# Side-chain requirements of a minibinder against an Rrf2 family regulator

The binder covered a mostly helical surface of an Rrf2 family transcriptional regulator from the Parcubacteria group. This surface combined small and branched nonpolar side chains with several acidic ones, and extended to the loop at the target's N-terminus.

Target sequence: MLNKKLDYGLVLVESLKASNGAYLDAKKIAGEHSLPPSYMEKVAQELKQAGWLDSRRGLGGGYKLVKAEASAADVINFFERPFDVCPINRIVKK

Starting design, a 63-residue minibinder: MEEYVQMFKKADLKTLRRELPIRQARLERLIEKYKNGLISDEELDKQAFLYLAVRRAIQEKNQ

This is the structural model for those sequences.
Amino acid sequence: MLNKKLDYGLVLVESLKASNGAYLDAKKIAGEHSLPPSYMEKVAQELKQAGWLDSRRGLGGGYKLVKAEASAADVINFFERPFDVCPINRIVKK
Amino acid sequence: MEEYVQMFKKADLKTLRRELPIRQARLERLIEKYKNGLISDEELDKQAFLYLAVRRAIQEKNQ
């Protein structure tokens, strides 16, 4: 089974790329794809903390992709790479 | 590639929803090969895009 964070990250990043820089609600994107909205929000927060997304609060807010070239391979490397020197990903369990 | 999304949109929703888990499983196996150095970034990117193209075709046909 494909890793859930990876699967949702692929969907989220592609949706944000298609928006041409608009801020999109992560829960709305999840609903459009019949995916769990609260888990998609968690994935969006992880990508934001990694510097891939910017966020805007309030009505009409959401997430925007600020990483200029976020390929599917980049998303896969972020969530599935067996070796990654980023300690944040390894600390999340505690 | 946008061509794949338009190609997949020619199929009905029943077919696309059946295809999606097949593509998901294929991508999972390709990611394993990628982690072992057996395929390139470009090949991985193309195969991930095929999976996402099926998802986008479903989303667009539902709208």

Helix 2 of the binder met target M1, L2 and D7, together with target I76, N77 and E80. Helix 3 ran from target A72 and A73, across the target helix bearing D7, L10, V11 and E14, to target H33. All structures were predicted and their interfaces assessed by computation, so no effect described here was measured.

Each mutant was made from the best design so far and compared with it, and substitutions were carried forward only where stated. Residues belong to the binder unless marked as the target's.

## 1. D41F

D41F ranked far worse than the starting design. D41, on helix 3, had only grazed target A73, and the phenylalanine mutant could not be placed reliably on the target. So marginal a contact did not explain the size of the effect.

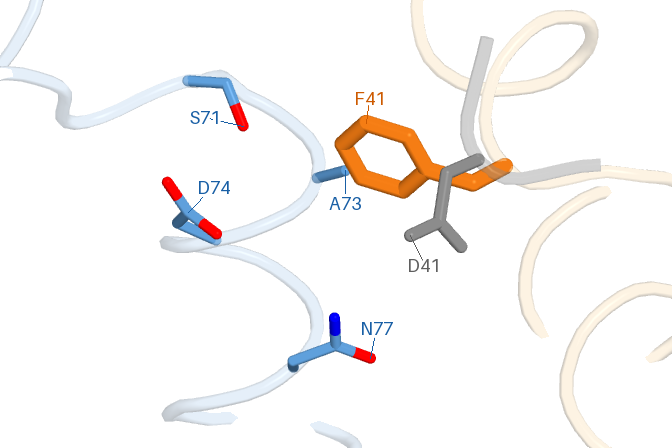
D41F overlaid on the earlier design's pose, with the old side chain in gray, the new one in orange, and target S71, A73, D74 and N77 in blue. In every panel, a dashed line is a polar contact in that particular model; the description keeps to bonds found in a majority of the models.

## 2. Q59V

The Q59V mutant was predicted to bind more tightly and became the best design so far. Glutamine at this helix 3 position had rested against target H33, whereas valine met both target E32 and H33. A compact nonpolar group probably suited a site where the amide had formed no hydrogen bond with the target.

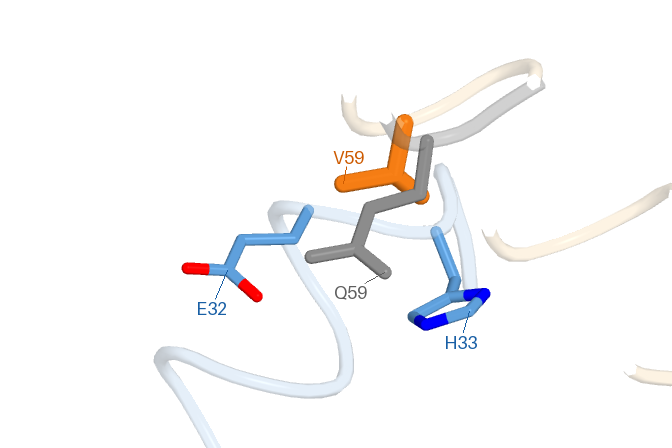
Q59V beside target E32 and H33.

## 3. Y34I

Y34I was predicted to destabilize the complex. The helix 2 tyrosine had lain against target N77 and hydrogen-bonded to it, but isoleucine, shorter and without a hydroxyl, scarcely reached it. Q24 also lost its hydrogen bond to target D7. A new contact between I31 and target E80 apparently did not compensate.

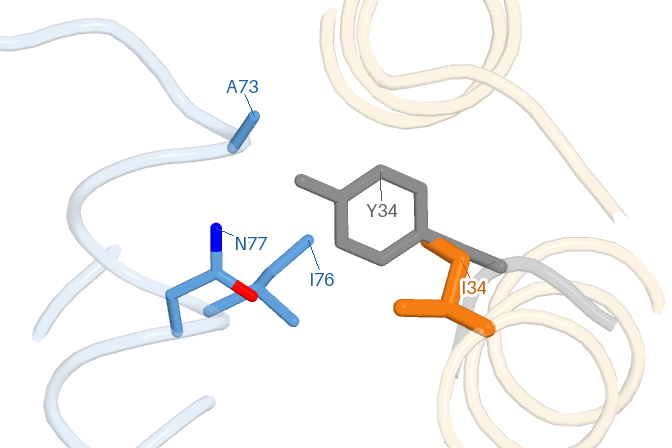
Y34I with target A73, I76 and N77.

## 4. A48E

A48E was predicted to be very harmful. The helix 3 alanine had made only glancing contact with target A72, and glutamate left the binder without a dependable binding mode. The longer, charged side chain probably fitted poorly near nonpolar target L10 and I76.

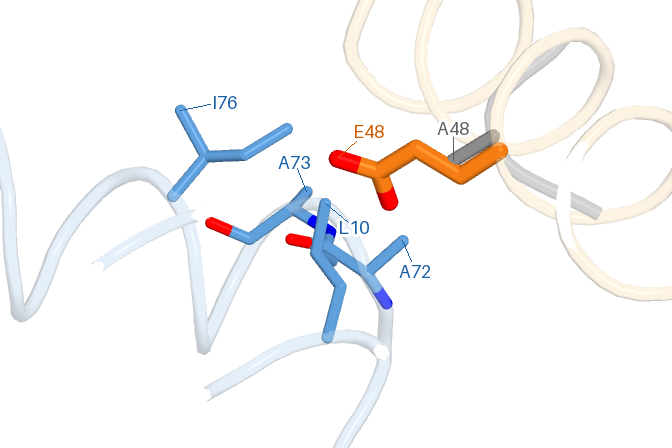
A48E superimposed on the earlier design's pose, with target L10, A72, A73 and I76.

## 5. L52F

With L52F, the design was predicted to bind more weakly. L52, on helix 3, had spanned target L10, V11 and E14. Phenylalanine lost target L10, although I31 gained contact with target L6. The flat ring may have followed this helical surface less closely than leucine did.

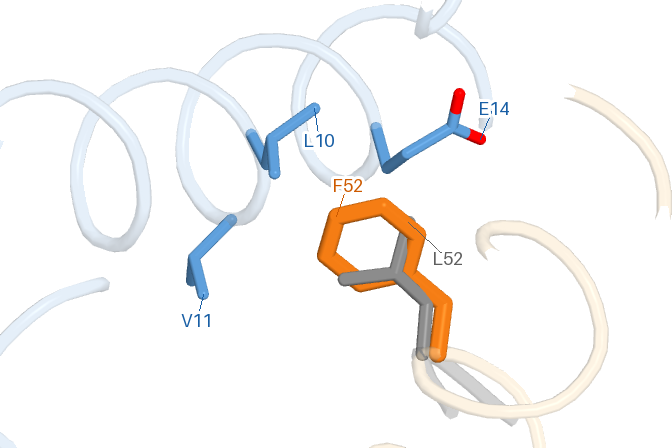
L52F against target L10, V11 and E14.

## 6. R55I

The R55I mutant ranked far worse. From helix 3, arginine had formed a salt bridge with target D7 while lying along target V11 and H33. No reliable complex was predicted with isoleucine, which suggested that nonpolar character could not replace arginine's reach and positive charge.

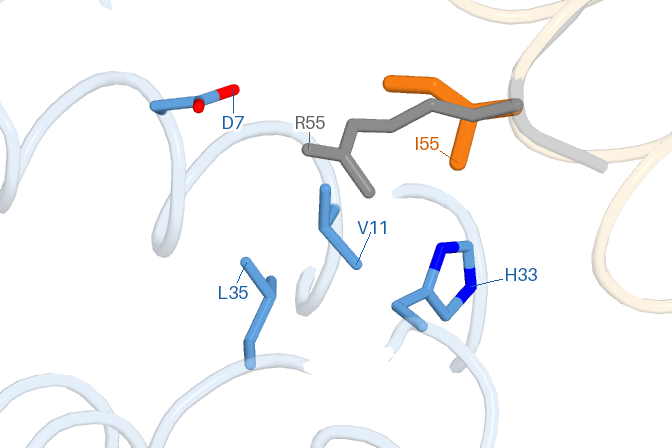
R55I laid over the earlier design's pose, with target D7, V11, H33 and L35.

## 7. Y51R/R55E

Together, Y51R/R55E were predicted to destabilize the complex severely. Both original helix 3 residues had engaged target D7, Y51 by a hydrogen bond and R55 by a salt bridge, and the mutant's placement became uncertain. Repulsion between E55 and target D7 was a plausible cause, but neither substitution was tested alone.

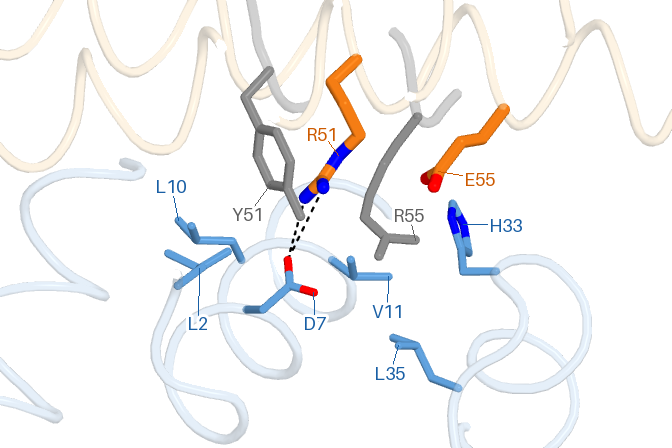
Y51R/R55E with target L2, D7, L10, V11, H33 and L35.

## 8. Q24Y/D45I

Weaker binding was predicted for Q24Y/D45I. On helix 2, Q24 had touched target L2 and hydrogen-bonded to target D7; tyrosine instead covered target M1 and L2 and bonded to the latter's backbone. On helix 3, isoleucine touched target S71 and A73 but could not reproduce the hydrogen bonds from D45 to the backbone of target A72 and A73. That loss may have contributed, although the two effects could not be separated.

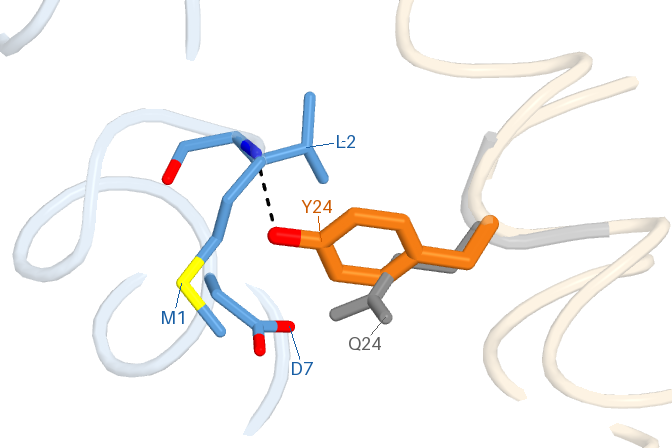
Q24Y near target M1, L2 and D7.

## 9. D45P

D45P was predicted to be harmful. Proline gave up the hydrogen bonds to the backbone of target A72 and A73 and only brushed the former. L44 also lost contact with target A73, while I31 gained target E80. Aspartate's ability to accept hydrogen bonds from backbone amides probably mattered here, and proline may also have strained helix 3.

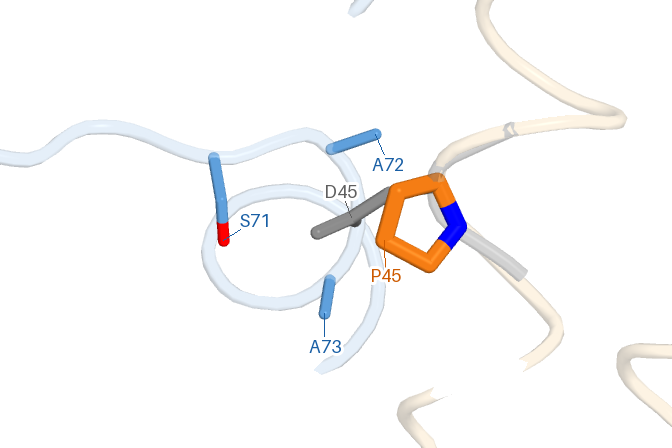
D45P beside target S71, A72 and A73.

## 10. L52I

The L52I mutant ranked worse. Isoleucine met target L10, V11 and E14 just as leucine had, so the contacts did not explain the difference. Branching nearer the backbone may have altered the fit or been less favorable in a helix.

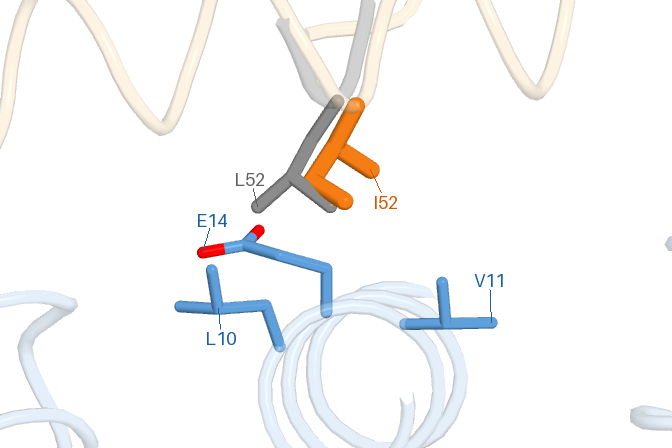
L52I against target L10, V11 and E14.

## 11. L44R

L44R was predicted to weaken binding. Arginine preserved this helix 3 position's contacts with target A73 and I76 and added a hydrogen bond to target N77. L27 and I31 also gained contacts with target L2 and E80, respectively. However, Y34 lost its own bond to target N77, D41 its contact with target A73, and D45 its bond to that alanine's backbone. The disturbance to neighboring residues seemed to outweigh the gains.

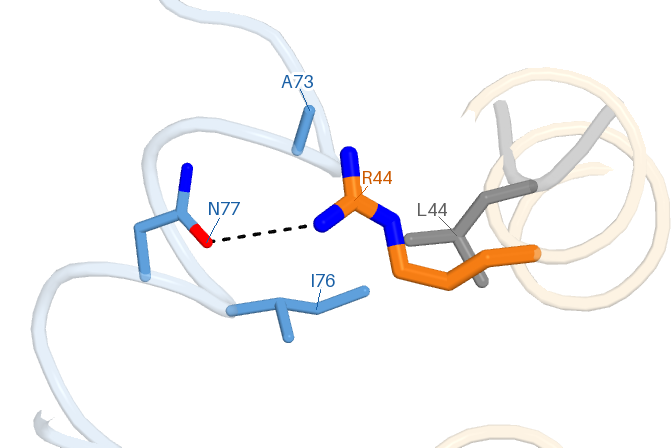
L44R with target A73, I76 and N77.

## 12. Q24A

Q24A was predicted to stabilize the complex and was carried forward with Q59V. Alanine gave up the hydrogen bond to target D7 and most of the contact with target L2, and E28 lost its bond to the target L2 backbone. In exchange, L27 settled against target L2. The smaller residue may have allowed better nonpolar packing along helix 2, whereas exposed hydrogen bonds, which compete with water, often contribute little.

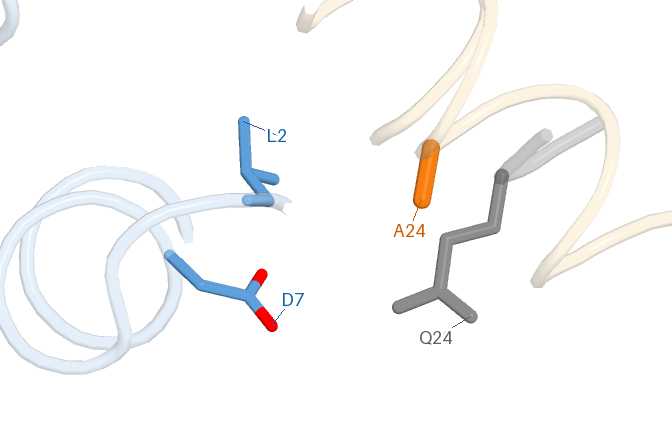
Q24A near target L2 and D7.

## 13. Y51M

Y51M was predicted to be harmless, ranking about the same, and was not retained. Tyrosine had touched target L2 and D7 and hydrogen-bonded to the latter; methionine kept only target L2. E28 regained its bond to the target L2 backbone, while R55 lost contact with target L35. Either the tyrosine's hydrogen bond was dispensable or these changes offset one another.

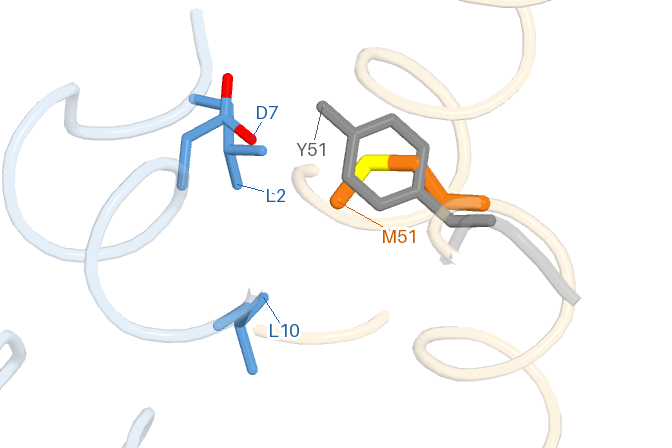
Y51M with target L2, D7 and L10.

## 14. F49S/L52D

The F49S/L52D mutant was predicted to bind far more weakly. Position 49 on helix 3 remained peripheral, grazing target E14 as phenylalanine and target A72 as serine. Aspartate at 52 kept target L10 but lost target V11 and E14. D41 and R55 also parted from target A73 and L35, respectively. A carboxylate on a nonpolar patch beside target E14 was probably unfavorable, though a contribution from F49S could not be excluded.

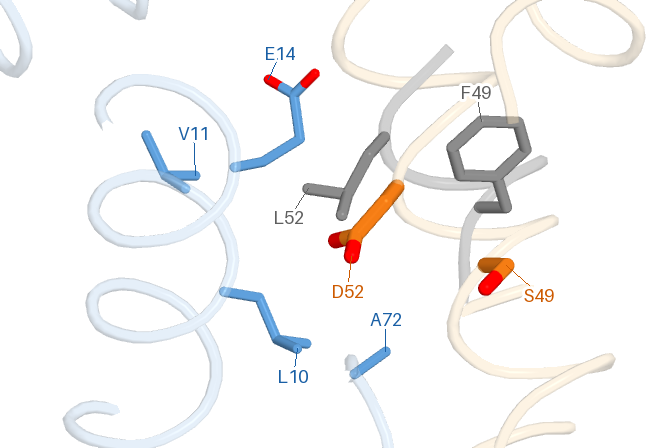
F49S/L52D with target L10, V11, E14 and A72.

## 15. D41F/F49N

D41F/F49N was predicted to be helpful, and both substitutions joined Q24A and Q59V in the best design so far. Where D41 had touched target A73, phenylalanine covered target A73 and D74. Position 49 traded a faint contact with target E14 for one with target A72, and D45 gained a hydrogen bond to target S71 and packing against target A73.

Removing a negative charge near target D74 may have helped, yet D41F alone had ranked far worse in the starting design. Its effect therefore seemed to depend on F49N, on the substitutions already adopted, or on both.

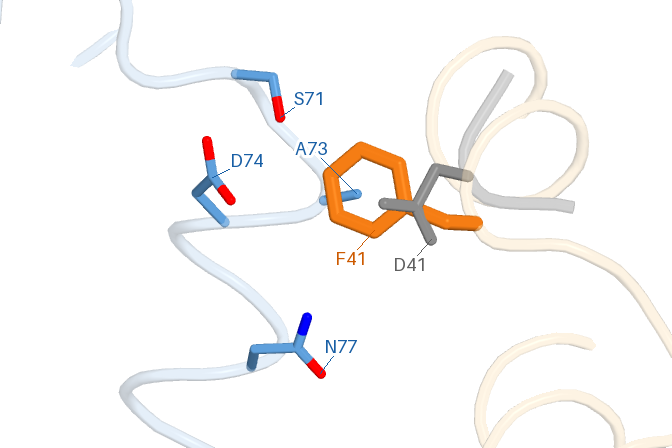
D41F beside target S71, A73, D74 and N77.

## 16. A48Y

A48Y ranked far worse. Alanine had scarcely reached target A72 and I76, while tyrosine pressed against both and against target L10. At the same time, I31 lost its packing with target I76 and E80, and Y34 its packing with target N77. The ring appeared to wedge helix 2 away, consistent with the limited room suggested by A48E.

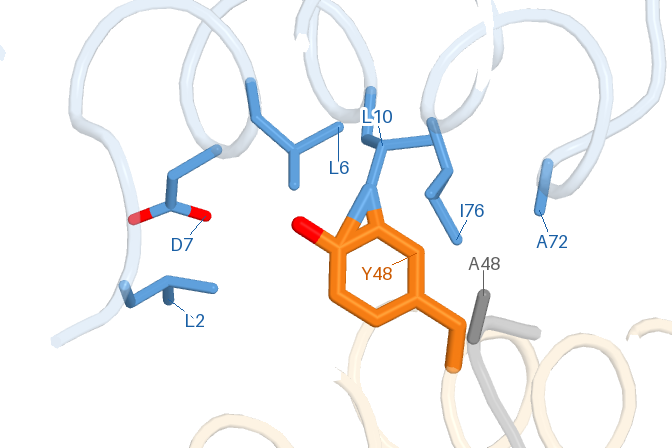
A48Y among target L2, L6, D7, L10, A72 and I76.

## 17. L52Y

L52Y was predicted to destabilize the complex greatly. Like phenylalanine, tyrosine kept target V11 and E14 but lost target L10. In addition, R56 lost its salt bridge with target E14 and its hydrogen bond to target S15, and binder M1 left target E14, although A48 gained contact with target A72. Accommodating the hydroxyl-bearing ring may have disrupted the adjacent polar interactions.

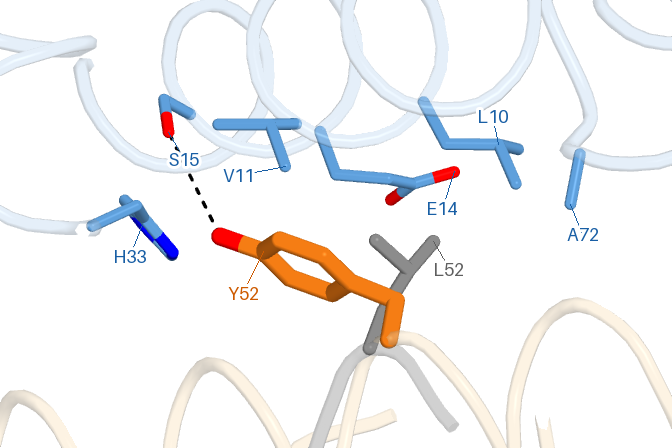
L52Y with target L10, V11, E14, S15, H33 and A72.

## 18. L27F

Much weaker binding was predicted for L27F. The helix 2 leucine had touched target L2, and phenylalanine extended to target L10 and I76 as well, while D45 lost its hydrogen bond to target S71. These contacts did not readily explain so large a penalty, though the ring may have crowded the interface.

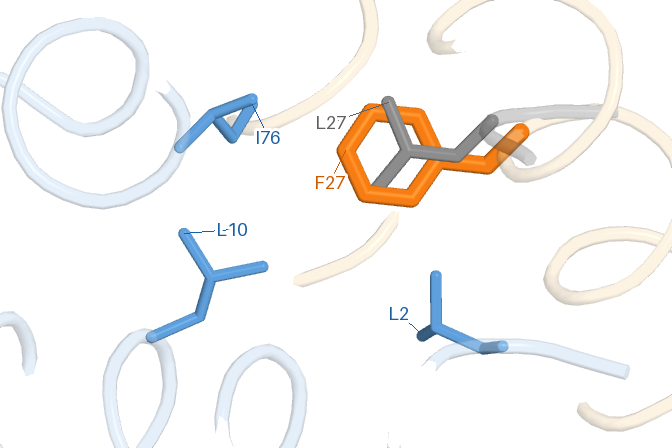
L27F with target L2, L10 and I76.

## The resulting design and the target's preferences

The best design overall carried Q24A/D41F/F49N/Q59V. It ranked far better than the starting design, and its interface was predicted with confidence.

Final sequence: MEEYVQMFKKADLKTLRRELPIRAARLERLIEKYKNGLISFEELDKQANLYLAVRRAIVEKNQ

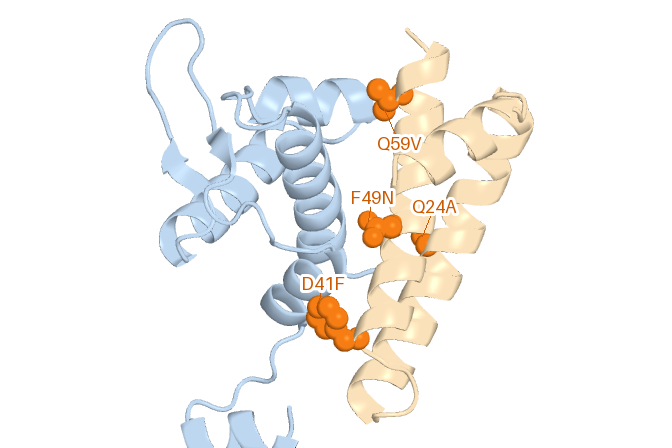
The final complex, with the target in pale blue, the binder in pale orange, and side chains that differ from the start as orange spheres.

The predictions favored aliphatic packing bordered by specific polar partners. Leucine at 52 suited target L10, V11 and E14 better than isoleucine or either aromatic residue tried, while L27, I31 and L44 covered target L2, I76 and A73. Around them, R55, R56 and K35 supplied positive charge opposite target D7, E14 and E80, although only R55 was varied. Aspartate at 45 was favored against target S71 and the backbone of target A72 and A73, as was tyrosine at 34 against target N77.

Small side chains were preferred at 24 and 48 and valine at 59, while position 51 tolerated methionine. Phenylalanine at 41 was favored only alongside F49N in the later background. The predictions argued against added bulk at 27, 48 and 52, arginine at 44, loss of the arginine at 55, and acidic residues facing the target helix from D7 to E14, although the evidence on acids came partly from double mutants. Overall, they favored preserving the fit of neighboring residues over adding contacts at any one position.